# Side-chain preferences at a nanobody interface with a DUF504 protein

The target is a DUF504 domain-containing protein from Methanoculleus, and the sequence used here may represent a single domain of it.

Target sequence: MRTSHRLLLRLYHDPGYDFSRVEIEYVDRGAPGDRSTVQGDRVLALDAQYLEVDAGTHVASIPYHRVRRILYDGGTVWERGAPPAAGRGKPEGP

The binding site combines a helical region, including Tyr12, His13, Phe19, Ser20 and Asp41, with a strand surface where hydrophobic Leu44, Ala45 and Val59 lie beside acidic Glu52 and Asp54. Asp47 adds a further charge from an adjoining loop. The binder is a nanobody (VHH) of 114 residues.

Starting sequence: QVQLQESGGGLVQAGGSLRLSCAASGSISNIKSMGWYRQAPGKQREFVAISSSDHTRPAGSVKGRFTISRDNAKNTVYLQMNSLEPEDTAVYYCNVLYKKQLYWGQGTQVTVSA

This is the structural model for those sequences.
């Protein structure tokens, strides 16, 4: 399981967190800077291989390996390739 | 094709309760998610609650007052709304995610009077 997927599941299921305060930055070919951000309230499902989001005009299936950064209350809590630090998630292997 | 039938809207005094229902029908199995959204006049449609996989979550603004539940045997999602406030006045829509496509209901009016 990807570490981004594991963190999203924790943020989703742990009653100590409010998933409405989550933001997910992901690779989005064709968007400005090839990046897009989605609010947690637009996440429809956390599937095994990807998350399903309401992108406004369509439903987007985003593989977890395309997630670049996860924010909570506007603060980064996970970032792909970032070293472990306070307020950031530590990547864990499969 | 998925058809959605919403019910349970109406007029209620502040502090009151309502229960909304949304039944999905058609040749369907394994609905991924069912959710509730609302739109007040002059505002954008906003998330209220979702039932996805084995989990439910309300929006932070209604947490503790609204509860979503789902009966998978009936492909029906419910929204129990307690402690209603005038600010909850809106058209409430259900949706379902089925086979990577999002289907919307026609909406049901909820009006909360002071």
């Amino acid at each position: 399981m990807r570490t981004s997927h594991r963190l999203l599941l924790r943020l989703y299921h742990d009653p100590g967190y409010d998933f409405s305060r989550v933001e997910i930055e992901y690779v989005d070919r064709g968007a400005p800077g090839d990046r897009s951000t989605v609010q947690g309230d637009r996440v429809l499902a956390l599937d095994a291989q990807y998350l399903e989001v309401d992108a406004g005009t369509h439903v987007a299936s985003i593989p977890y390996h395309r997630v670049r950064r996860i924010l909570y209350d506007g603060g980064t809590v996970w970032e792909r390739g970032a070293p472990p630090a306070a307020g950031r998630g530590k990547p864990e292997g499969p | 094709q998925v058809q959605l039938q919403e019910s349970g809207g109406g007029l209620v005094q502040a502090g009151g309760s309502l229960r909304l229902s949304c039944a999905a029908s058609g040749s369907i199995s394994n609905i991924k998610s069912m959710g509730w959204y609302r739109q007040a006049p002059g505002k954008q449609r906003e998330f209220v609650a979702i039932s996805s996989s084995d989990h439910t979550r309300p929006a932070g603004s209604v947490k503790g007052r609204f509860t979503i539940s789902r009966d998978n045997a009936k492909n029906t999602v419910y929204l129990q709304m307690n402690s209603l406030e005038p600010e909850d006045t809106a058209v409430y829509y259900c949706n379902v995610l089925y086979k990577k496509q999002l289907y919307w209901g026609q909406g049901t009016q909820v009006t909360v009077s002071a």

Both chains are numbered sequentially, without an antibody numbering scheme. Each round changes the parent sequence, meaning the best design so far, within its binding loops, CDR1, CDR2 and CDR3. However plausible, all structures and binding effects described here are computed, not measured.

## The strand surface and its neighbouring loops

Round 1 combines Ile50→Phe and Ser53→Pro in CDR2 with Leu102→Arg in CDR3. Ile50 rests against target Leu44, Ser53 grazes target Leu46, and Leu102 lies against target Leu44 and Asp54. With these changes, the complex is predicted to be far less stable, so the starting sequence is kept. No reliable binding arrangement emerges. Added bulk, a constrained backbone and a new charge could each contribute.

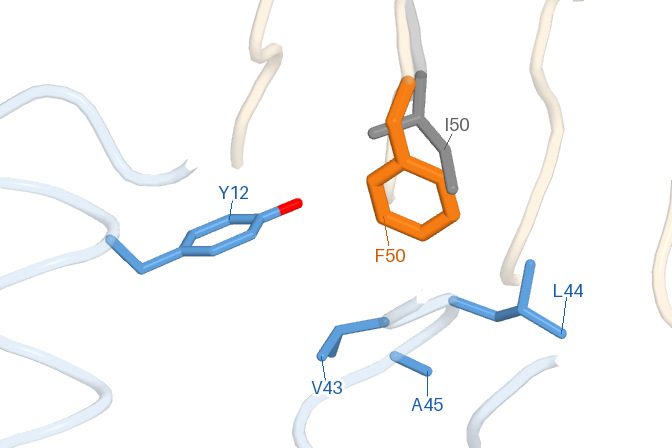
Ile50→Phe is overlaid on the parent's pose, with the old side chain gray, the new one orange, and target Tyr12, Val43, Leu44 and Ala45 blue. Only one of the repeated predictions is pictured each time, with dashes for its possible hydrogen bonds; only those that persist from model to model count as bonds in the text.

Round 2 introduces Ser33→Ala in CDR1, Ile50→Tyr in CDR2 and Leu97→Tyr in CDR3. All three original residues meet target Leu44, Ser33 only lightly, and Leu97 also contacts target Glu52 and Val59. The changes render the binder far less potent in the prediction, with no dependable placement on the target. Two aromatic rings may crowd a surface that accommodates smaller aliphatic groups.

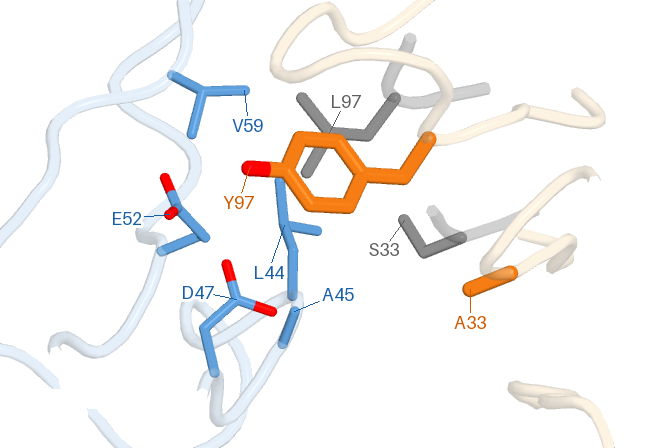
Leu97→Tyr and Ser33→Ala are shown with target Leu44, Ala45, Asp47, Glu52 and Val59.

Round 3 makes one change per loop: Ile28→Val, Ser52→Asn and Lys100→Ser. Ile28 has no persistent target contact, Ser52 hydrogen-bonds to the backbone of target Leu44, and Lys100 brushes target Tyr50, Glu52, Val59 and Ser61. Compared with the parent sequence, the combination is predicted to enhance affinity, and all three changes are carried forward.

Asn52 keeps the backbone bond and adds one to target Tyr12, while Ser100 hydrogen-bonds to target Glu52. Binder Arg57 also gains a hydrogen bond to target Ser20. The longer amide and the compact hydroxyl plausibly fit their polar partners better, although no single change can be credited.

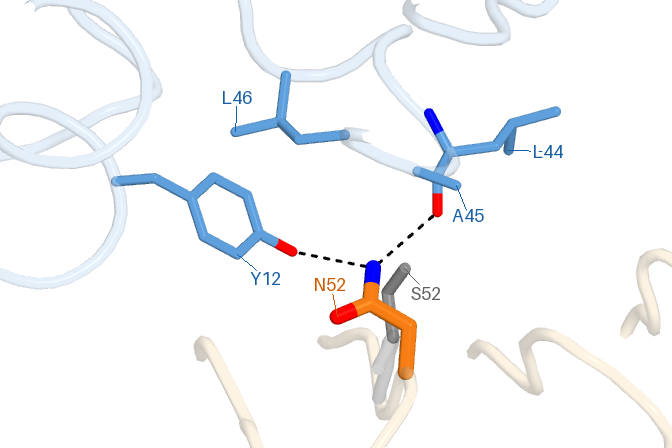
Ser52→Asn is shown with target Tyr12, Leu44, Ala45 and Leu46.

## CDR2 and the adjoining contacts

Round 4 combines the reversal Asn52→Ser with His55→Phe and Leu97→Ile. Asn52 bonds to target Tyr12 and Leu44, His55 in CDR2 packs against and hydrogen-bonds to target Tyr12 and His13, and Leu97 covers the strand surface. Next to the parent sequence, this variant is expected to bind far worse. Its position on the target is uncertain, so lost hydrogen bonds and altered branching remain only possible causes.

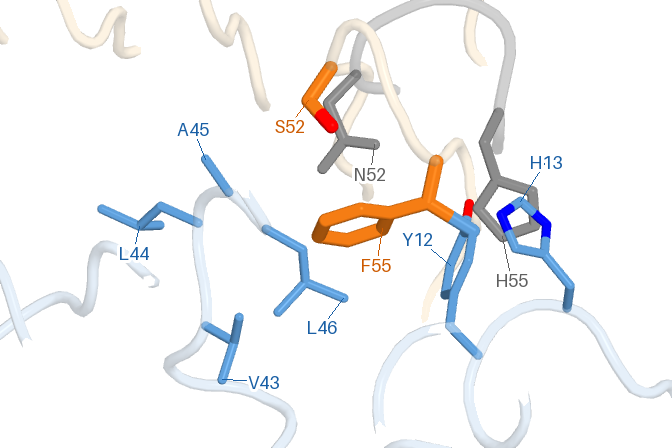
His55→Phe and Asn52→Ser appear with target Tyr12, His13 and Val43 through Leu46.

Round 5 tests Asp54→Val alone, at a CDR2 position without lasting target contact. Assuming the binder acquires this change, the modelled complex will be less stable. Valine makes no lasting contact either, so the contacts do not explain the result; an effect on loop shape is possible.

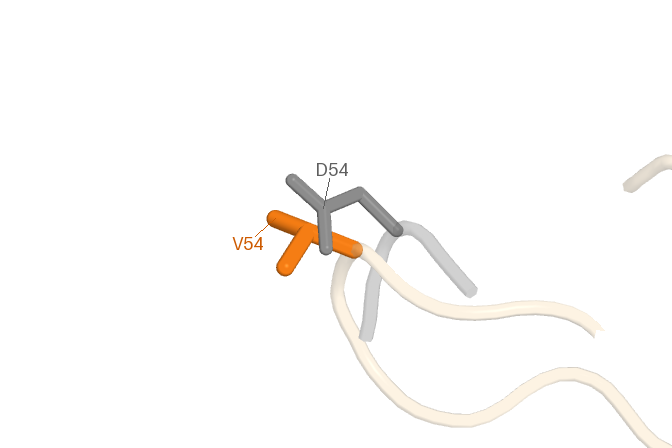
The binder's Asp54→Val change is shown, with no target residue near enough to draw.

Round 6 brings together Ser33→Asn, Asn52→Phe and Leu97→Asn. All three positions border target Leu44, with Asn52 also reaching target Tyr12 and Leu97 reaching target Glu52 and Val59. These changes are predicted to render the binder far less potent, and no convincing complex forms. Phenylalanine cannot reproduce the amide's hydrogen bonds, and asparagine at 97 probably suits the hydrophobic patch poorly.

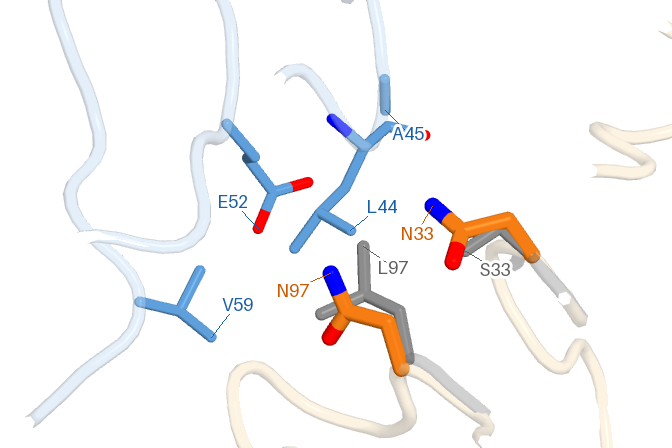
Leu97→Asn and Ser33→Asn are overlaid on the parent's pose beside target Leu44, Ala45, Glu52 and Val59.

Round 7 applies Ile50→Phe, Leu97→Phe and Ser100→Gly, replacing two residues that meet target Leu44 and one that bonds to target Glu52. Relative to the parent sequence, the set is predicted to reduce affinity greatly. The binding geometry is unresolved, but crowding by the rings and removal of the hydroxyl are both plausible causes.

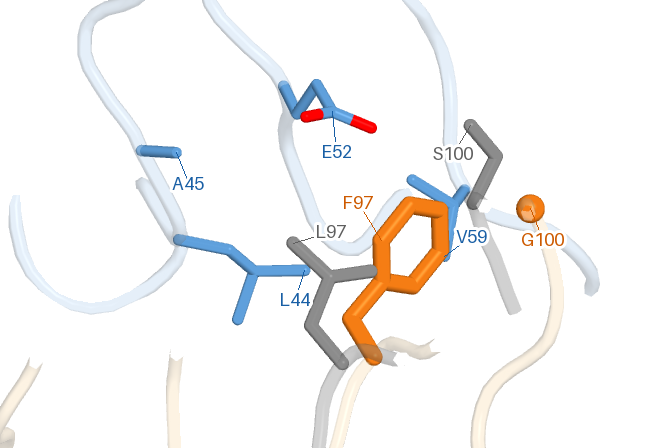
Leu97→Phe and Ser100→Gly are placed on the parent's pose with target Leu44, Ala45, Glu52 and Val59.

## CDR1, CDR3 and the acidic rim

Round 8 comprises Val28→Ile, Ser33→Val and, in CDR2, Thr56→Asn. Of the original residues, only Ser33 reaches the target, skimming its Leu44. Next to the parent sequence, the variant is computed to bind worse. Val33 lightly touches target Leu44 and Ala45, while binder Lys32 loses its packing against target Ala45 and its salt bridge to target Glu52. Binder Asn52 also loses its bond to target Tyr12. The branched valine may displace these neighbours, though the other changes could share responsibility.

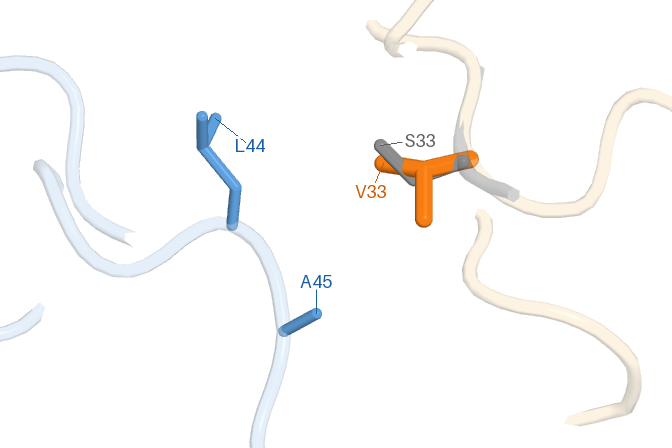
Ser33→Val is shown beside target Leu44 and Ala45.

Round 9 makes the single change Tyr98→Trp, at a CDR3 residue with no sustained target contact. With it, the complex is expected to be about as stable as before, and the parent sequence is retained. Tryptophan likewise stays out of the interface, which probably explains the tolerance. A hydrogen bond from binder Lys63 to the backbone of target Pro15 disappears at no evident cost.

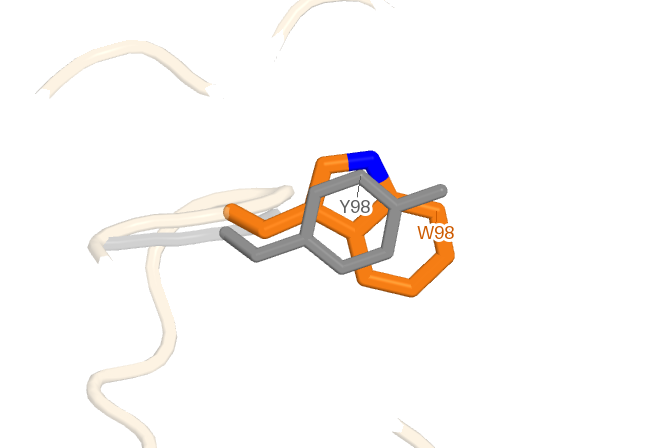
Tyr98→Trp is shown, with no target residue close enough to include.

Round 10 joins Ile50→Gly, Leu97→Phe and Leu102→Asp. The original side chains all contact target Leu44, and in this parent both leucines also meet target Val59. The changes render the modelled binder far less potent, leaving no trustworthy bound structure. Glycine may leave a cavity, phenylalanine may fit poorly, and aspartate may be repelled by target Asp54.

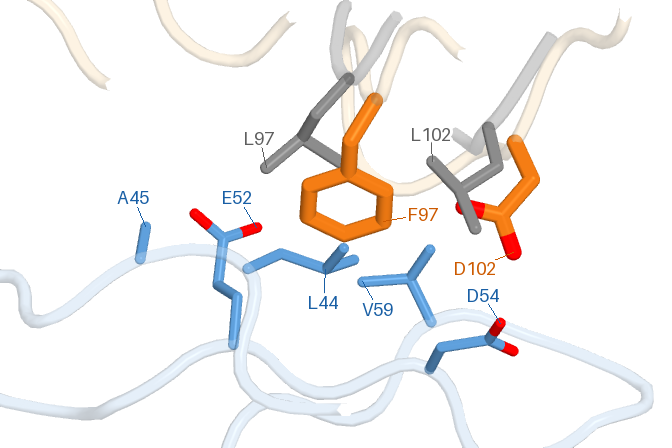
Leu97→Phe and Leu102→Asp are overlaid on the parent's pose with target Leu44, Ala45, Glu52, Asp54 and Val59.

Round 11 isolates Leu102→Arg, replacing a side chain that lies against target Leu44, Asp54 and Val59. Compared with the parent sequence, it is predicted to reduce affinity sharply, and the binder cannot be placed reliably. Although the nearby aspartate could in principle pair with arginine, a close fit to the two hydrophobic residues appears more important.

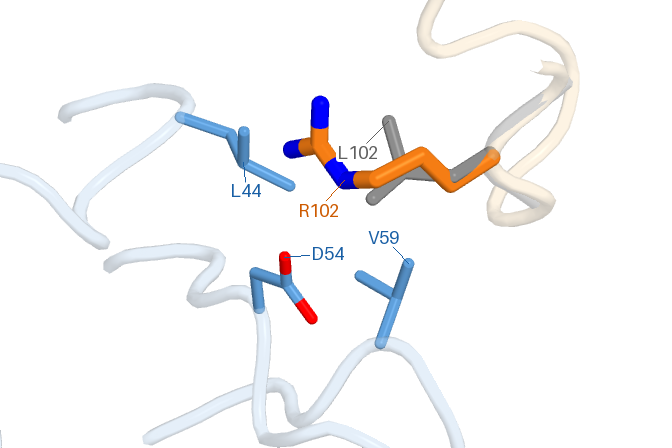
Leu102→Arg is placed on the parent's pose beside target Leu44, Asp54 and Val59.

Round 12 examines Lys32→Arg in CDR1. The lysine rests on target Ala45 and forms salt bridges with target Asp47 and Glu52. The variant is predicted to bind about as well as the parent sequence, and is not adopted. Arginine keeps the Ala45 and Asp47 contacts but lacks the bridge to Glu52, and binder Lys63 loses its bond to target Pro15. A long cationic side chain reaching target Asp47 may be sufficient here.

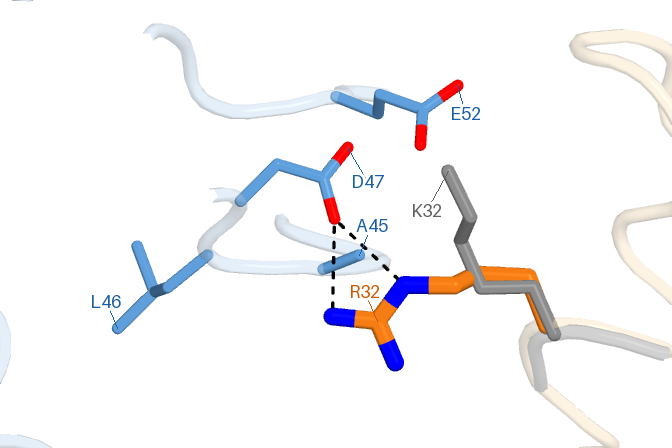
Lys32→Arg appears with target Ala45, Leu46, Asp47 and Glu52.

## The helical region and the CDR3 flank

Round 13 tests Arg57→Ser in CDR2. On the target, this arginine lies against Tyr12 and Phe19, hydrogen-bonds to Ser20 and the Gly40 backbone, and forms a salt bridge with Asp41. If the binder acquires the change, the complex is predicted to be far less stable. Serine only grazes target Tyr12, and binder Arg45 now approaches the like charge of target Arg42. Serine presumably lacks both the reach and the charge to sustain the network.

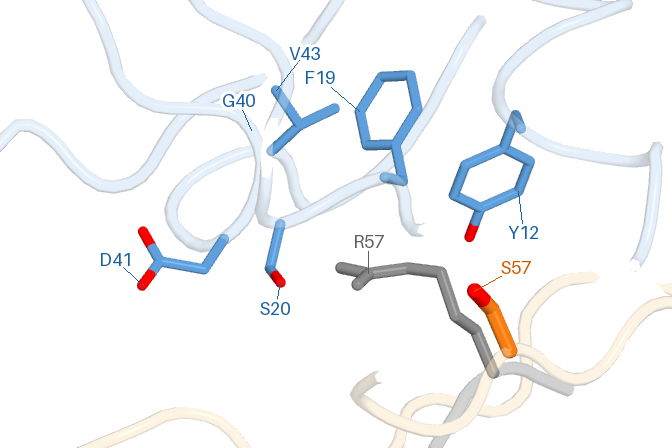
Arg57→Ser is shown with target Tyr12, Phe19, Ser20, Gly40, Asp41 and Val43.

Round 14 combines Ser33→Gln, Ser100→Thr and Leu102→Ile. Ser33 skims target Leu44, Ser100 bonds to target Glu52, and Leu102 contacts target Leu44, Asp54 and Val59. The changes are expected to render the binder far less potent, and no clear binding mode remains. Two of them preserve side-chain chemistry, so their branching or the glutamine's extra length may be responsible.

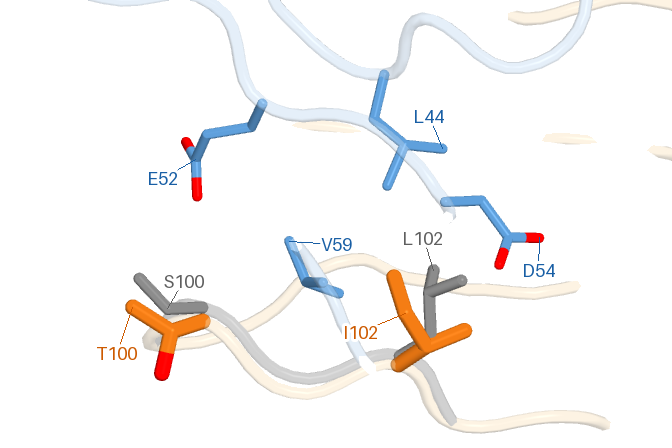
Leu102→Ile and Ser100→Thr are overlaid on the parent's pose with target Leu44, Glu52, Asp54 and Val59.

Round 15 introduces Leu102→Lys at the same contact with target Leu44, Asp54 and Val59. Against the parent sequence, it is predicted to reduce affinity greatly, without a credible bound arrangement. As with arginine, a long charged chain seems unable to replace leucine's compact packing.

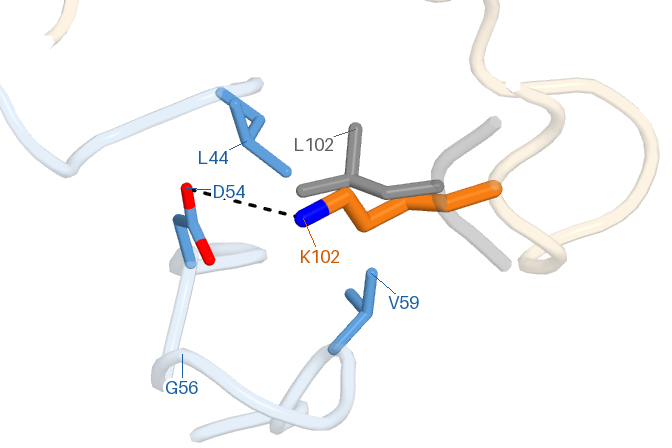
Leu102→Lys appears with target Leu44, Asp54, Gly56 and Val59.

Round 16 applies Ile50→Phe, Arg57→Ser and Gln101→Thr. Ile50 meets target Leu44, Arg57 engages the helical region, and Gln101 in CDR3 brushes target Val59. Next to the parent sequence, the variant is computed to bind far worse, and its orientation is undetermined. Given round 13, losing the arginine could suffice, so little follows about the other two changes.

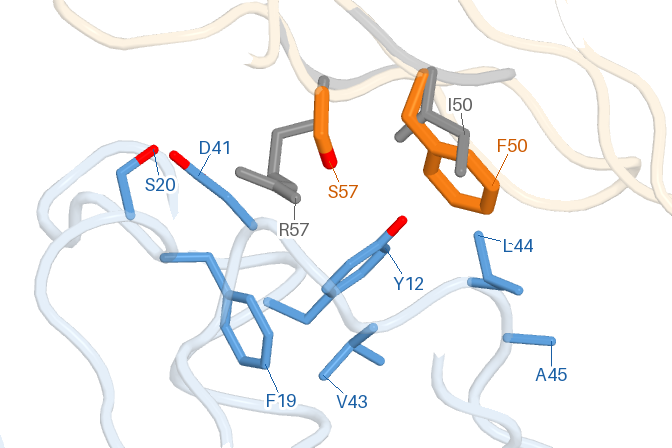
Arg57→Ser and Ile50→Phe are placed on the parent's pose among target residues including Tyr12, Phe19, Ser20, Asp41 and Leu44.

Round 17 makes the changes Ser33→Thr, Leu97→Val and Ser100→Val. Ser33 borders target Leu44, Leu97 covers target Leu44, Glu52 and Val59, and Ser100 bonds to that glutamate. With these changes, the modelled complex is far less stable and has no well-defined geometry. Valine may be too short at 97, and its side chain cannot hydrogen-bond at 100.

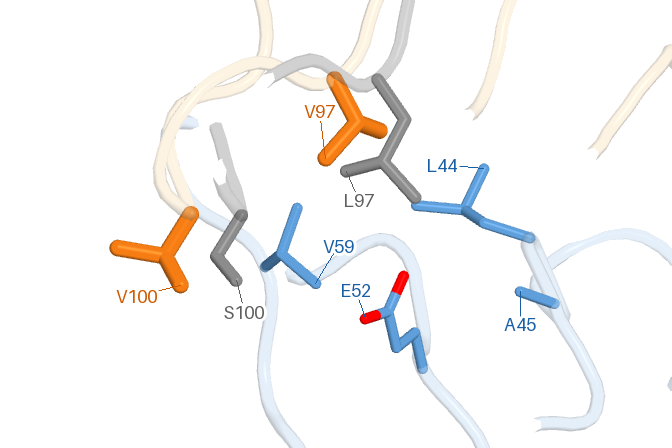
Leu97→Val and Ser100→Val are shown with target Leu44, Ala45, Glu52 and Val59.

Round 18 tests Leu102→Met, again facing target Leu44, Asp54 and Val59. The change is predicted to render the binder far less potent. Methionine retains all three contacts, while binder Arg57 loses its bond to target Ser20. The contacts scarcely explain so large a loss, but the results at 102 together suggest that leucine's shape matters beyond its hydrophobicity.

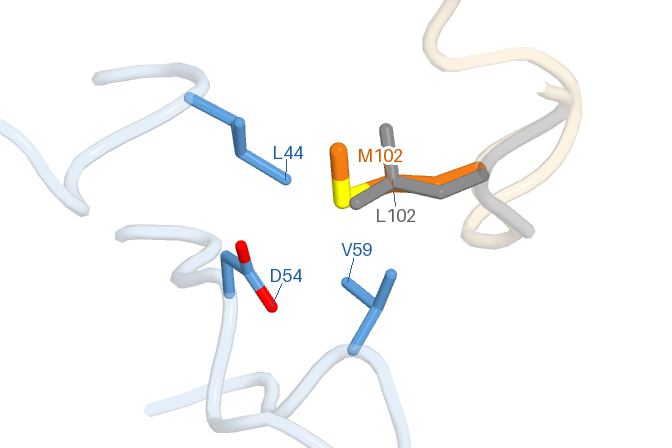
Leu102→Met appears beside target Leu44, Asp54 and Val59.

Round 19 introduces His55→Gly. The histidine packs against target Tyr12 and His13, hydrogen-bonding to His13 and to the Tyr12 backbone. Compared with the parent sequence, the change is predicted to enhance affinity, and it is retained.

Glycine makes no persistent contact, but binder Asp54 now settles against target Tyr12 and His13. Bonds from binder Arg57 and Lys63 to the backbones of target Gly40 and Pro15, respectively, are lost. Glycine's backbone freedom may let the loop seat more comfortably, outweighing the lost bonds. Phenylalanine, tried with other changes in round 4, offers no such freedom.

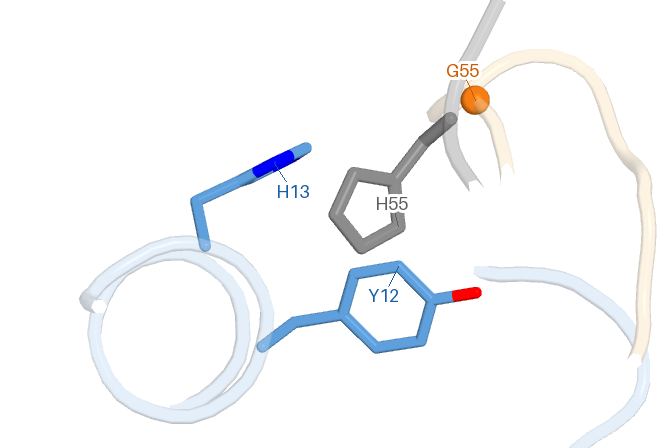
His55→Gly is shown with target Tyr12 and His13.

## The interface as a whole

The best design is that of round 19, which carries Ile28→Val, Ser52→Asn, His55→Gly and Lys100→Ser. It is predicted to bind far better than the starting sequence, with a confidently modelled interface.

Final sequence: QVQLQESGGGLVQAGGSLRLSCAASGSVSNIKSMGWYRQAPGKQREFVAISNSDGTRPAGSVKGRFTISRDNAKNTVYLQMNSLEPEDTAVYYCNVLYKSQLYWGQGTQVTVSA

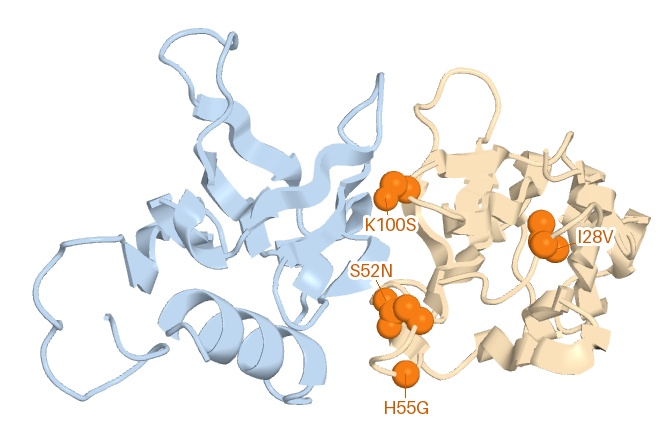
The final complex shows the target in pale blue, the binder in pale orange, and side chains that differ from the start as orange spheres.

The predictions favor a closely fitted aliphatic cluster of binder Ile50, Leu97 and Leu102 around target Leu44. The evidence is strongest at 102, where arginine, lysine and methionine each fare much worse alone. Positions 50 and 97 change only in combinations, so their preferences are less certain. In the helical region, the predictions favor binder Arg57, which spans target Tyr12, Phe19, Ser20 and Asp41. Framework Phe47 also meets that aspartate but is untested.

Around these anchors, the favored binder has lysine or arginine at 32 facing target Asp47, and glycine at 55 beside a retained Asp54. Binder Asn52 and Ser100, favored as part of one set of changes, supply hydrogen bonds to target Tyr12 and Glu52, respectively. The predictions argue against shortening Arg57 to serine, against placing a charge at 102 merely because an acid lies nearby and, more tentatively, against aromatic bulk or altered branching around target Leu44.